The target was a calcineurin-like phosphoesterase domain-containing protein from unclassified candidate division NC10.

Target sequence: MALRVLAVADIHGHRALLRMIQQEMIQHTPDVTIVAGDLTSYGDAVEVQRVLDAIPGRVLAIPGNLDLRRAFDAGIAKSHAESLVGKQIEIRGMRIAGLFDQLTACEILVVHEPPVGLLDDVGRGRHIGFPEHFRALDRLRPRVLLCGHCHESPGVVTYGGTTVVNCTLGSGGHGALVELDGDLVAARLL

Starting nanobody, numbered sequentially along the chain: QVQLVESGGGLVQAGGSLRLSCAASERLSDNYLVGWFRQAPGKEREFVAAILLSYDFTDYADSVKGRFTISRDNNKNTISLQMNSLKPEDTAVYYCAAHEFPSRKFSERGEYHWGQGTQVTVSS

Predicted starting complex, target first:
Amino acid sequence: MALRVLAVADIHGHRALLRMIQQEMIQHTPDVTIVAGDLTSYGDAVEVQRVLDAIPGRVLAIPGNLDLRRAFDAGIAKSHAESLVGKQIEIRGMRIAGLFDQLTACEILVVHEPPVGLLDDVGRGRHIGFPEHFRALDRLRPRVLLCGHCHESPGVVTYGGTTVVNCTLGSGGHGALVELDGDLVAARLL
Amino acid sequence: QVQLVESGGGLVQAGGSLRLSCAASERLSDNYLVGWFRQAPGKEREFVAAILLSYDFTDYADSVKGRFTISRDNNKNTISLQMNSLKPEDTAVYYCAAHEFPSRKFSERGEYHWGQGTQVTVSS
């Protein structure tokens, strides 16, 4: 069973970025769209819902550092999207999870801030990733880790058998397409 | 299973216009993408235009931007392609296609459902 993921982050409520997501959906017909945080810049629940409902199909999301947690929780509950906060969802045999203490395994781990040292350079070797997210990557060894936050370092790298993807839409990014098929992982920026 | 029927093809002189219609056998939910594709003899099928029904968001191939407009009729389950300023290079069989994205209830990957096609011929 194969899974095709459109991965994005850092929409910050921008309608132009929502239109770009819609264009990528037309081109790639994903099974699921995953939003790795920063749906808004301090938006309320109505704004959160508006952003999520602009993306058709199956949508999974976590909040980012600019998403107010109460607004995110209230907005996503009213949308057609599903929260990964504190839980895991299985699609086509692949376990997709946000990070929480009791998580023991998943194929796709979704965090907002990158693991420290991976796709987190904001320029001249200044790394802004989270040590906690690196420890989670090392403990869980997912097949894929999705993140955003660092607009300066969109990309795809491999660490310890994990494909790490910074799928930020910031600074002209278009997100990423990630395909899992049996043991194969293919990821690329759009 | 959704069935799609194209109509409105025909012969037209260069610079002319045609309006293609795609009728769906049942109401399409907002979870659908509907597109127009075309295939000229000896060439691969190519994308022309599409509409996401959740927002009526539209996109176009570069070769038709500004000349073609995709739209839907509310409450009729019909997707139309208005083709203006037609060129001989637009000559092709035009196909309507629909794709339903997975949802919480139905996680199965949808395939495109294709119509039978309608011939458009643009004479010089």

All structures and mutation effects here came from computational prediction, and none was measured.

The first mutant was P102N, in the nanobody's CDR3. The proline rested against the target's D31, and its backbone formed a hydrogen bond with the backbone of target R58. Predicted affinity went sharply down, and the mutant could not be placed on the target with confidence. Asparagine can in principle make the same backbone bond, so the proline's likely contribution was rigidity, holding the loop in the shape that bond needed.

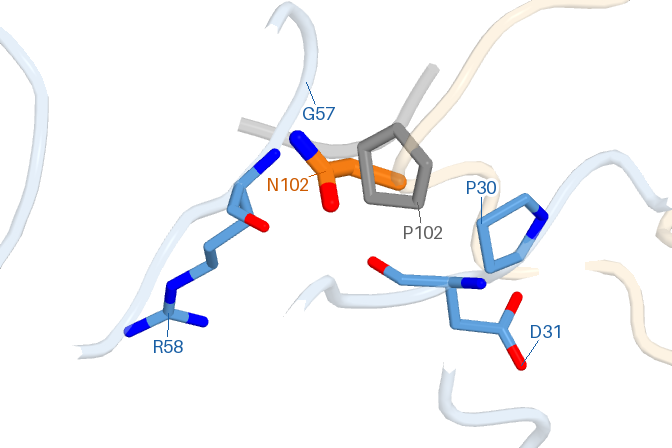
P102N beside target P30, D31, G57 and R58, with the old side chain in gray, the new one in orange and target residues in blue. These views use one predicted model apiece and draw its polar contacts as dashes; some don't hold up in repeat predictions, and the text doesn't count them.

R109N changed a CDR3 arginine that formed a salt bridge with target D31 and packed against target D31 and R4, close to the positive charges of the target's R4 and R92. In this variant, the predicted interaction was greatly weakened, and no reliable binding mode emerged. Asparagine is short and neutral, so losing the salt bridge probably cost more than any relief from charge repulsion gave back.

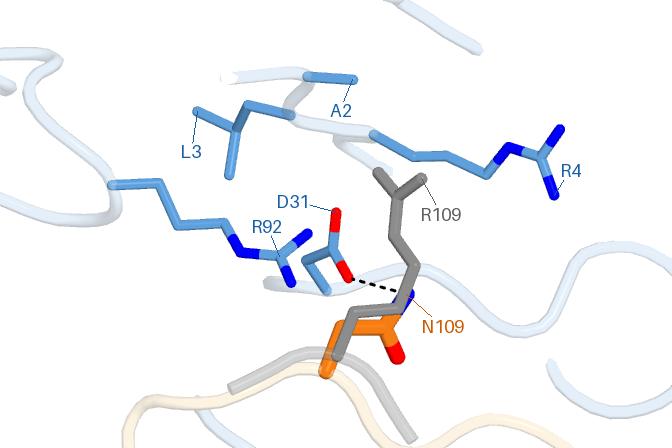
R109N with target A2, L3, R4, D31 and R92.

Y55K replaced a CDR2 tyrosine that lay against the target's D53 and A54. The change left the nanobody's modelled hold on the target much looser, with no trustworthy placement to inspect. A lysine near an aspartate looks attractive on paper, but burying part of a long, charged side chain is costly unless it pairs up well, and this spot may not have allowed that.

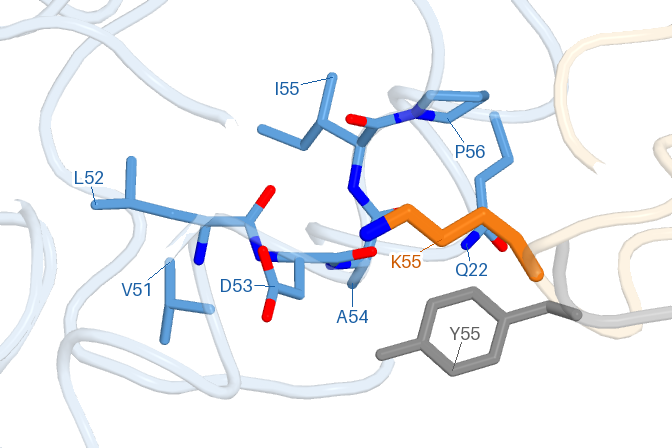
Y55K laid onto the earlier design's pose, near target Q22, D53, A54 and P56.

R109K swapped the arginine that paired with target D31 for the other strongly basic residue. With this mutation, predicted binding weakened relative to the starting design, and the position on the target was again uncertain. The loss was smaller than with asparagine, which suggests that the charge helped but that arginine's reach and flat, hydrogen-bonding guanidinium group mattered too.

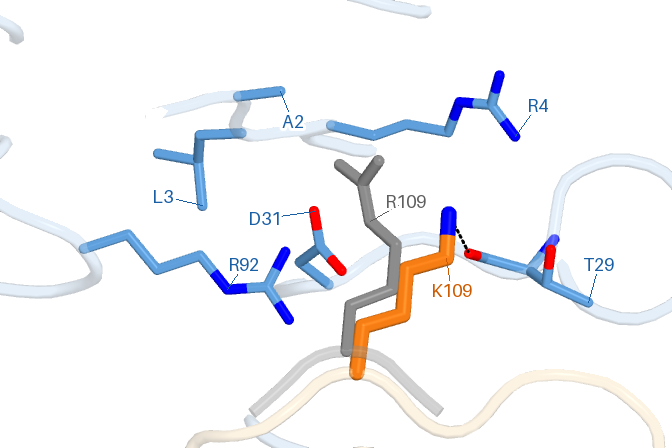
R109K with target A2, R4, T29, D31 and R92.

F101Y added a hydroxyl to a CDR3 phenylalanine nestled against the target's M25, T29 and G57. This mutant's predicted grip was far looser than the starting design's. There was no dependable structure to show why, but the ring may have occupied a snug site with neither room nor a hydrogen-bond partner for a polar tip.

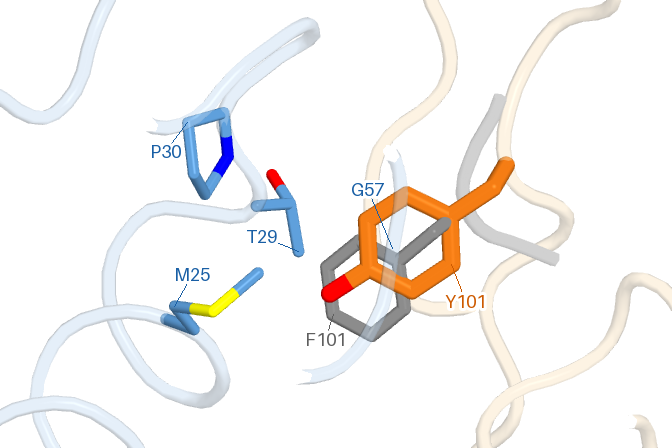
F101Y beside target M25, T29, P30 and G57.

F101E put an acid in place of the same ring, at its contact with target M25, T29 and G57. The thing to know about F101E is that it greatly weakened the computed interaction, leaving no convincing docked arrangement. Glutamate presumably gave up the ring's hydrophobic packing while bringing a charge to a surface poorly suited to it.

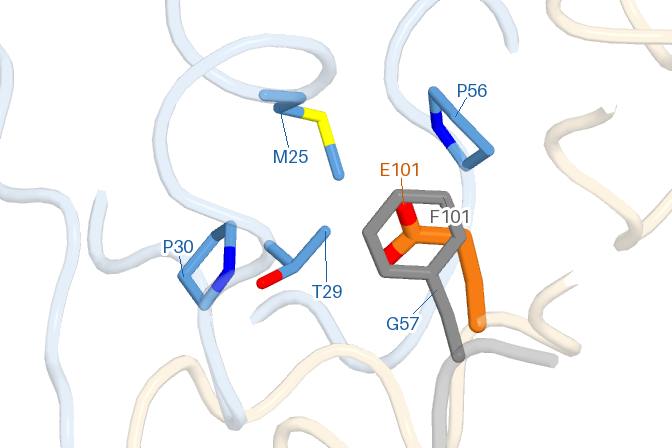
F101E overlaid on the earlier design's pose, with target M25, T29, P30, P56 and G57.

R109W exchanged the nanobody's salt-bridging arginine, next to target D31 and R4, for a large aromatic residue. Predicted affinity fell steeply, and the complex was too uncertain to read contacts from. Taken with the asparagine and lysine mutants, this suggested that bulk, polarity or charge alone could not stand in for arginine's combination of charge and shape.

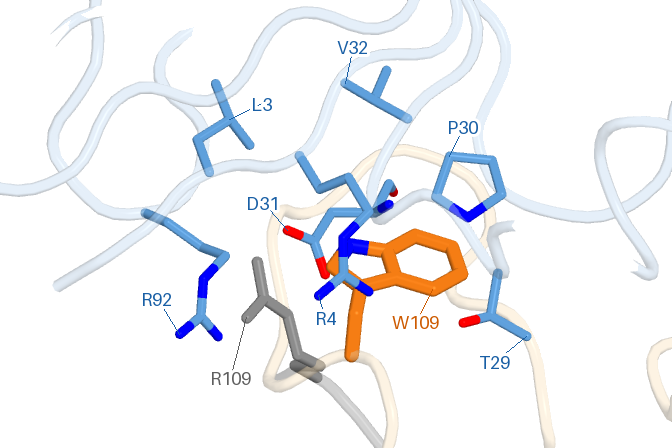
R109W laid onto the earlier design's pose, among target L3, R4, T29, D31 and R92.

N31S shortened a CDR1 asparagine that hydrogen-bonded to the backbone of target G57. In the N31S variant, the modelled interaction was much weaker, and the nanobody had no well-defined position. Serine can also form hydrogen bonds, but it may have been too short to reach that backbone. The starting sequence remained the best design so far.

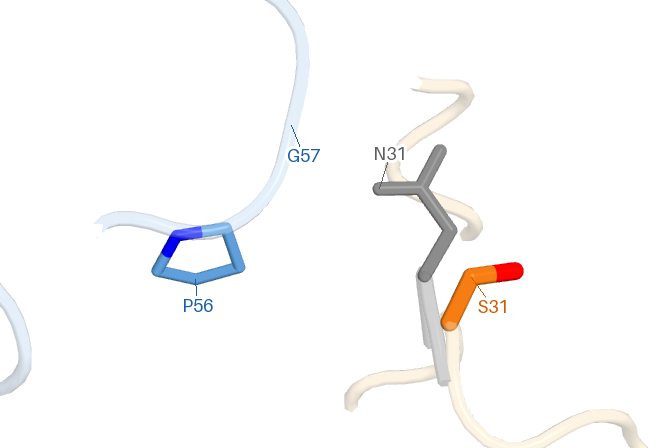
N31S next to target P56 and G57.

F106S replaced a CDR3 phenylalanine that made no consistent contact with the target. The change tightened the nanobody's predicted hold, and this mutant became the best design so far. The serine had no lasting contact either, and elsewhere the nanobody's R109 stopped packing against target R4. Those contacts did not explain the gain, though an indirect effect on the shape of CDR3 is possible.

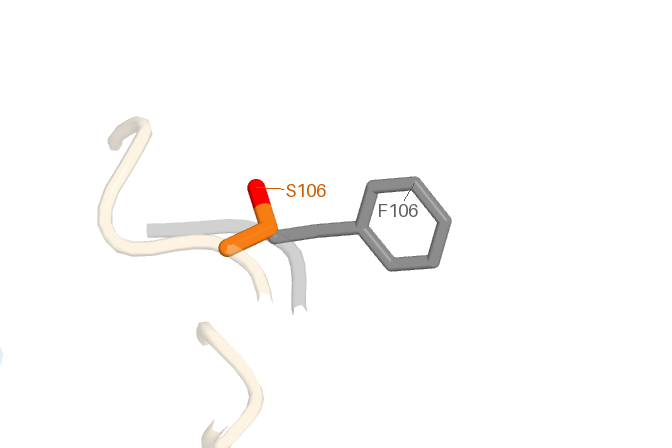
F106S, with no target residue near enough to be drawn.

With F106S carried forward, F57Y added a hydroxyl to a CDR2 ring that lay across R19, Q22, Q23 and I26 on a target helix. With F57Y, predicted binding weakened greatly. The tyrosine touched the same residues, so no lost contact accounted for the drop. One possibility is that the hydroxyl had to shed water against the helix without gaining a hydrogen bond in return.

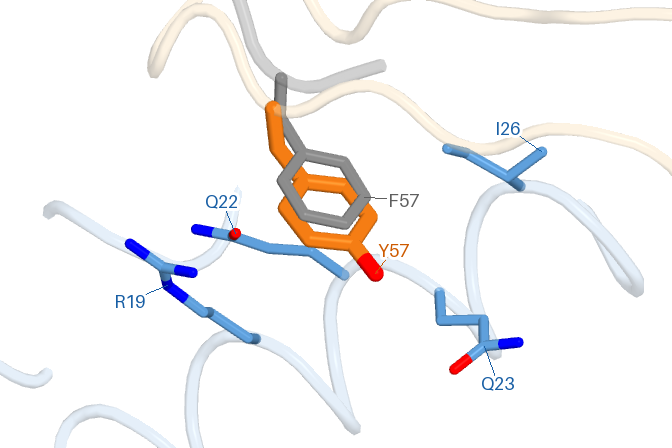
F57Y against target R19, Q22, Q23 and I26.

F101Y was then tried on the F106S background, where the phenylalanine touched target P56 as well as M25, T29 and G57. The mutant's computed grip was far looser than that of the best design so far, and its placement was unreliable. Getting the same result on both backgrounds supported the idea that this site favored a ring with no polar group.

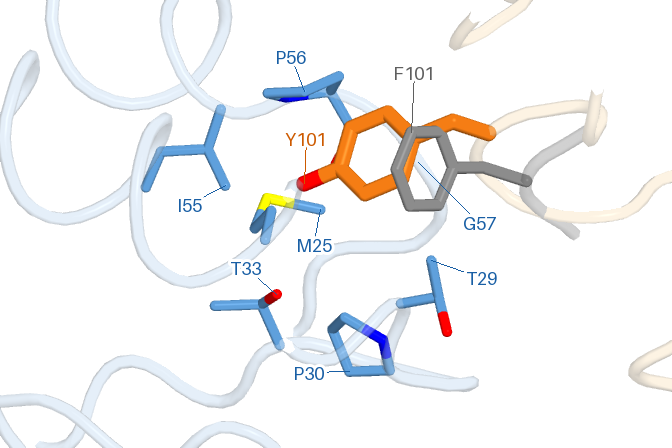
F101Y superimposed on the earlier design's pose, with target M25, T29, P30, P56 and G57.

H99Y changed a CDR3 histidine that leaned on target T29. The thing to know here is that the mutation strengthened the predicted interaction, making H99Y+F106S the best design so far. Tyrosine kept the packing and added a hydrogen bond to the backbone of target T29, while the nanobody's R109 no longer sat close to the like charge of target R4. The longer side chain probably helped by bringing a hydrogen-bonding group within reach of the backbone.

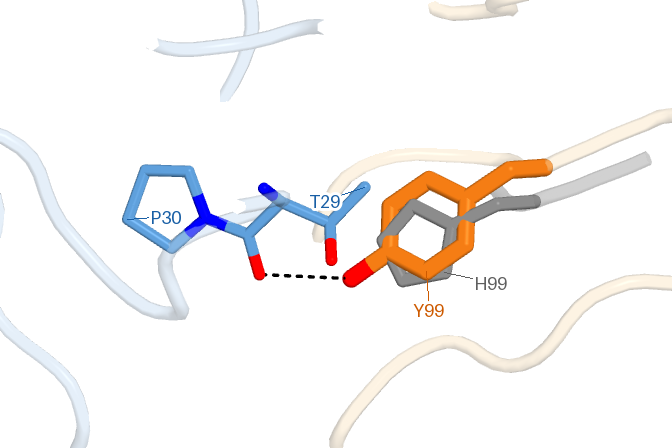
H99Y beside target T29 and P30.

Y99L replaced that new tyrosine, which both packed against target T29 and bonded to its backbone. Predicted affinity dropped a long way, so the tyrosine stayed. Leucine still touched target T29 but lost the hydrogen bond, and the nanobody's Y55 also lost a bond it had been making to the backbone of target A54. Histidine, tyrosine and leucine all supplied packing at this position, so the hydrogen bond was the likeliest thing setting tyrosine apart.

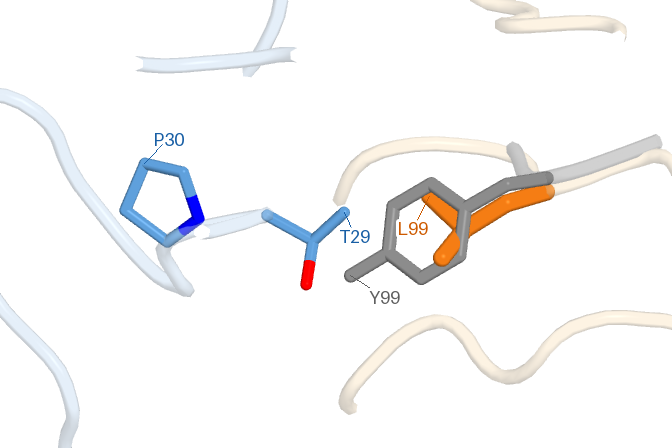
Y99L beside target T29 and P30.

F57Y came up again, now on H99Y+F106S, with the phenylalanine still covering target R19, Q22, Q23 and I26. In this variant, the predicted interaction was weakened. Tyrosine kept those neighbors, but the nanobody's Y55 lost its hydrogen bonds to the backbone of target D53 and A54, and its R109 was again near the positive charge of target R4. Making room for the hydroxyl may have shifted how the nanobody sat.

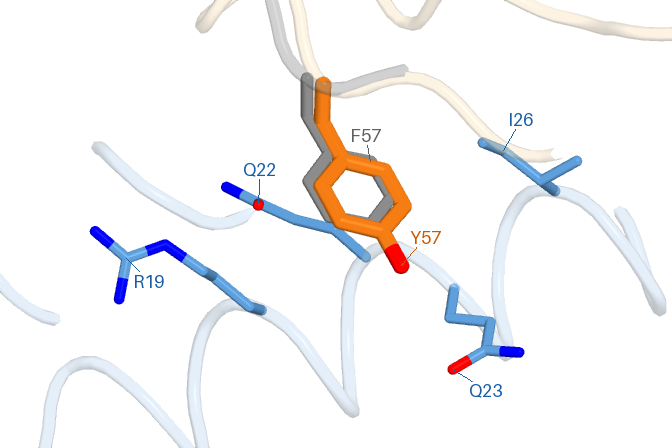
F57Y with target R19, Q22, Q23 and I26 around it.

S103Y enlarged a CDR3 serine that only grazed target R58. The change loosened the modelled hold on the target and was not kept. The tyrosine likewise did little more than brush R58, although a backbone hydrogen bond appeared between the nanobody's S106 and that target residue. The contacts gave no clear reason for the loss, and the extra bond was a reminder that gaining a contact need not improve a design.

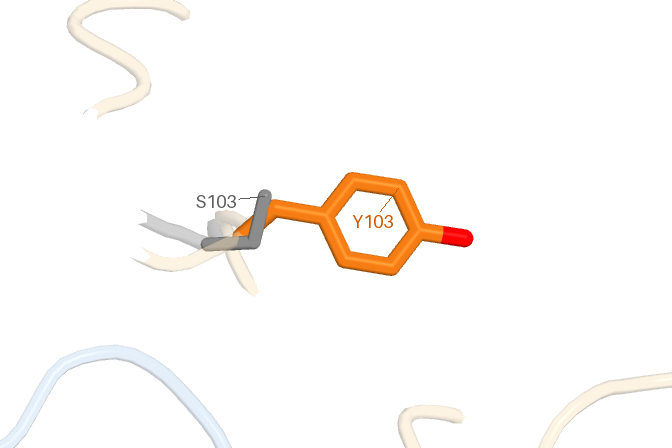
S103Y, with no target residue close enough to appear.

Y55S trimmed the CDR2 tyrosine that, in the best design so far, packed against target D53 and A54 and hydrogen-bonded to their backbone. With Y55S, predicted binding improved, and the mutation was carried forward alongside H99Y+F106S. Serine gave up the old contacts and instead formed a hydrogen bond with target Q22, on the helix already engaged by the nanobody's L52 and F57. The ring was evidently dispensable on this background, so the earlier lysine result may have reflected its length or charge more than the loss of tyrosine.

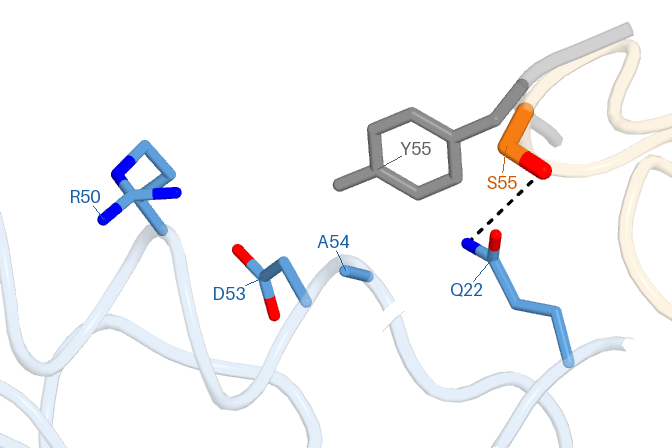
Y55S with target Q22, R50, D53 and A54.

F57W put a larger ring system where the nanobody's phenylalanine met target R19, Q22, Q23 and I26. This mutant's predicted grip was far looser than before. Tryptophan contacted the same residues, so the contacts alone did not explain it. Since tyrosine had also fared worse, the simplest inference was that this face of the helix suited phenylalanine's size and lack of polar atoms.

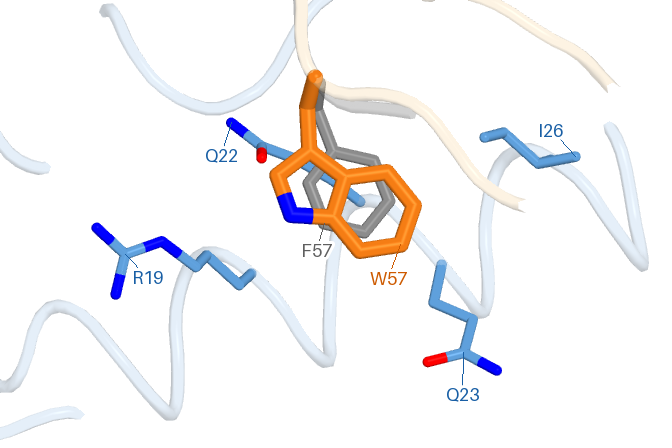
F57W against target R19, Q22, Q23 and I26.

The best design overall was Y55S+H99Y+F106S. It had a confidently modelled interface and was predicted to bind far better than the starting nanobody.

Final sequence: QVQLVESGGGLVQAGGSLRLSCAASERLSDNYLVGWFRQAPGKEREFVAAILLSSDFTDYADSVKGRFTISRDNNKNTISLQMNSLKPEDTAVYYCAAYEFPSRKSSERGEYHWGQGTQVTVSS

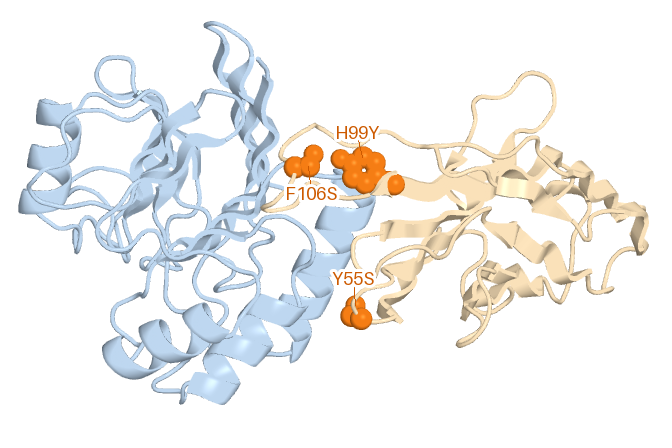
The whole final complex, with the target in pale blue, the nanobody in pale orange and the side chains of Y55S+H99Y+F106S as orange spheres.

For this target, the predictions favor a binder that covers the helix around target I26 with nonpolar side chains. The nanobody's L33, F47, A50, L52 and F57 all met that residue, though only F57 was varied, and phenylalanine beat both tyrosine and tryptophan. Short polar side chains complemented the patch, with binder S55 bonding to target Q22 and the untested binder D59 to target Q23.

Along the target's loops, the predictions favor phenylalanine at binder position 101, packed among target M25, T29, P56 and G57, and arginine at 109 for the salt bridge to target D31. They also favor residues placed to bond with the target's backbone: binder N31 to target G57, binder Y99 to target T29, and the backbone of binder P102 to target R58. Binder R104, which bonded to the backbone of target H80 and A81, and binder Y112, which rested on target T29, were never varied. Serine was preferred to an aromatic residue at binder positions 103 and 106, where there was little or no contact.

The binder changes the predictions argue against are a larger or more polar ring at 57, a hydroxyl or negative charge at 101, lysine at 55, leucine at 99, serine at 31, asparagine at 102, and trading away the arginine at 109, even for lysine.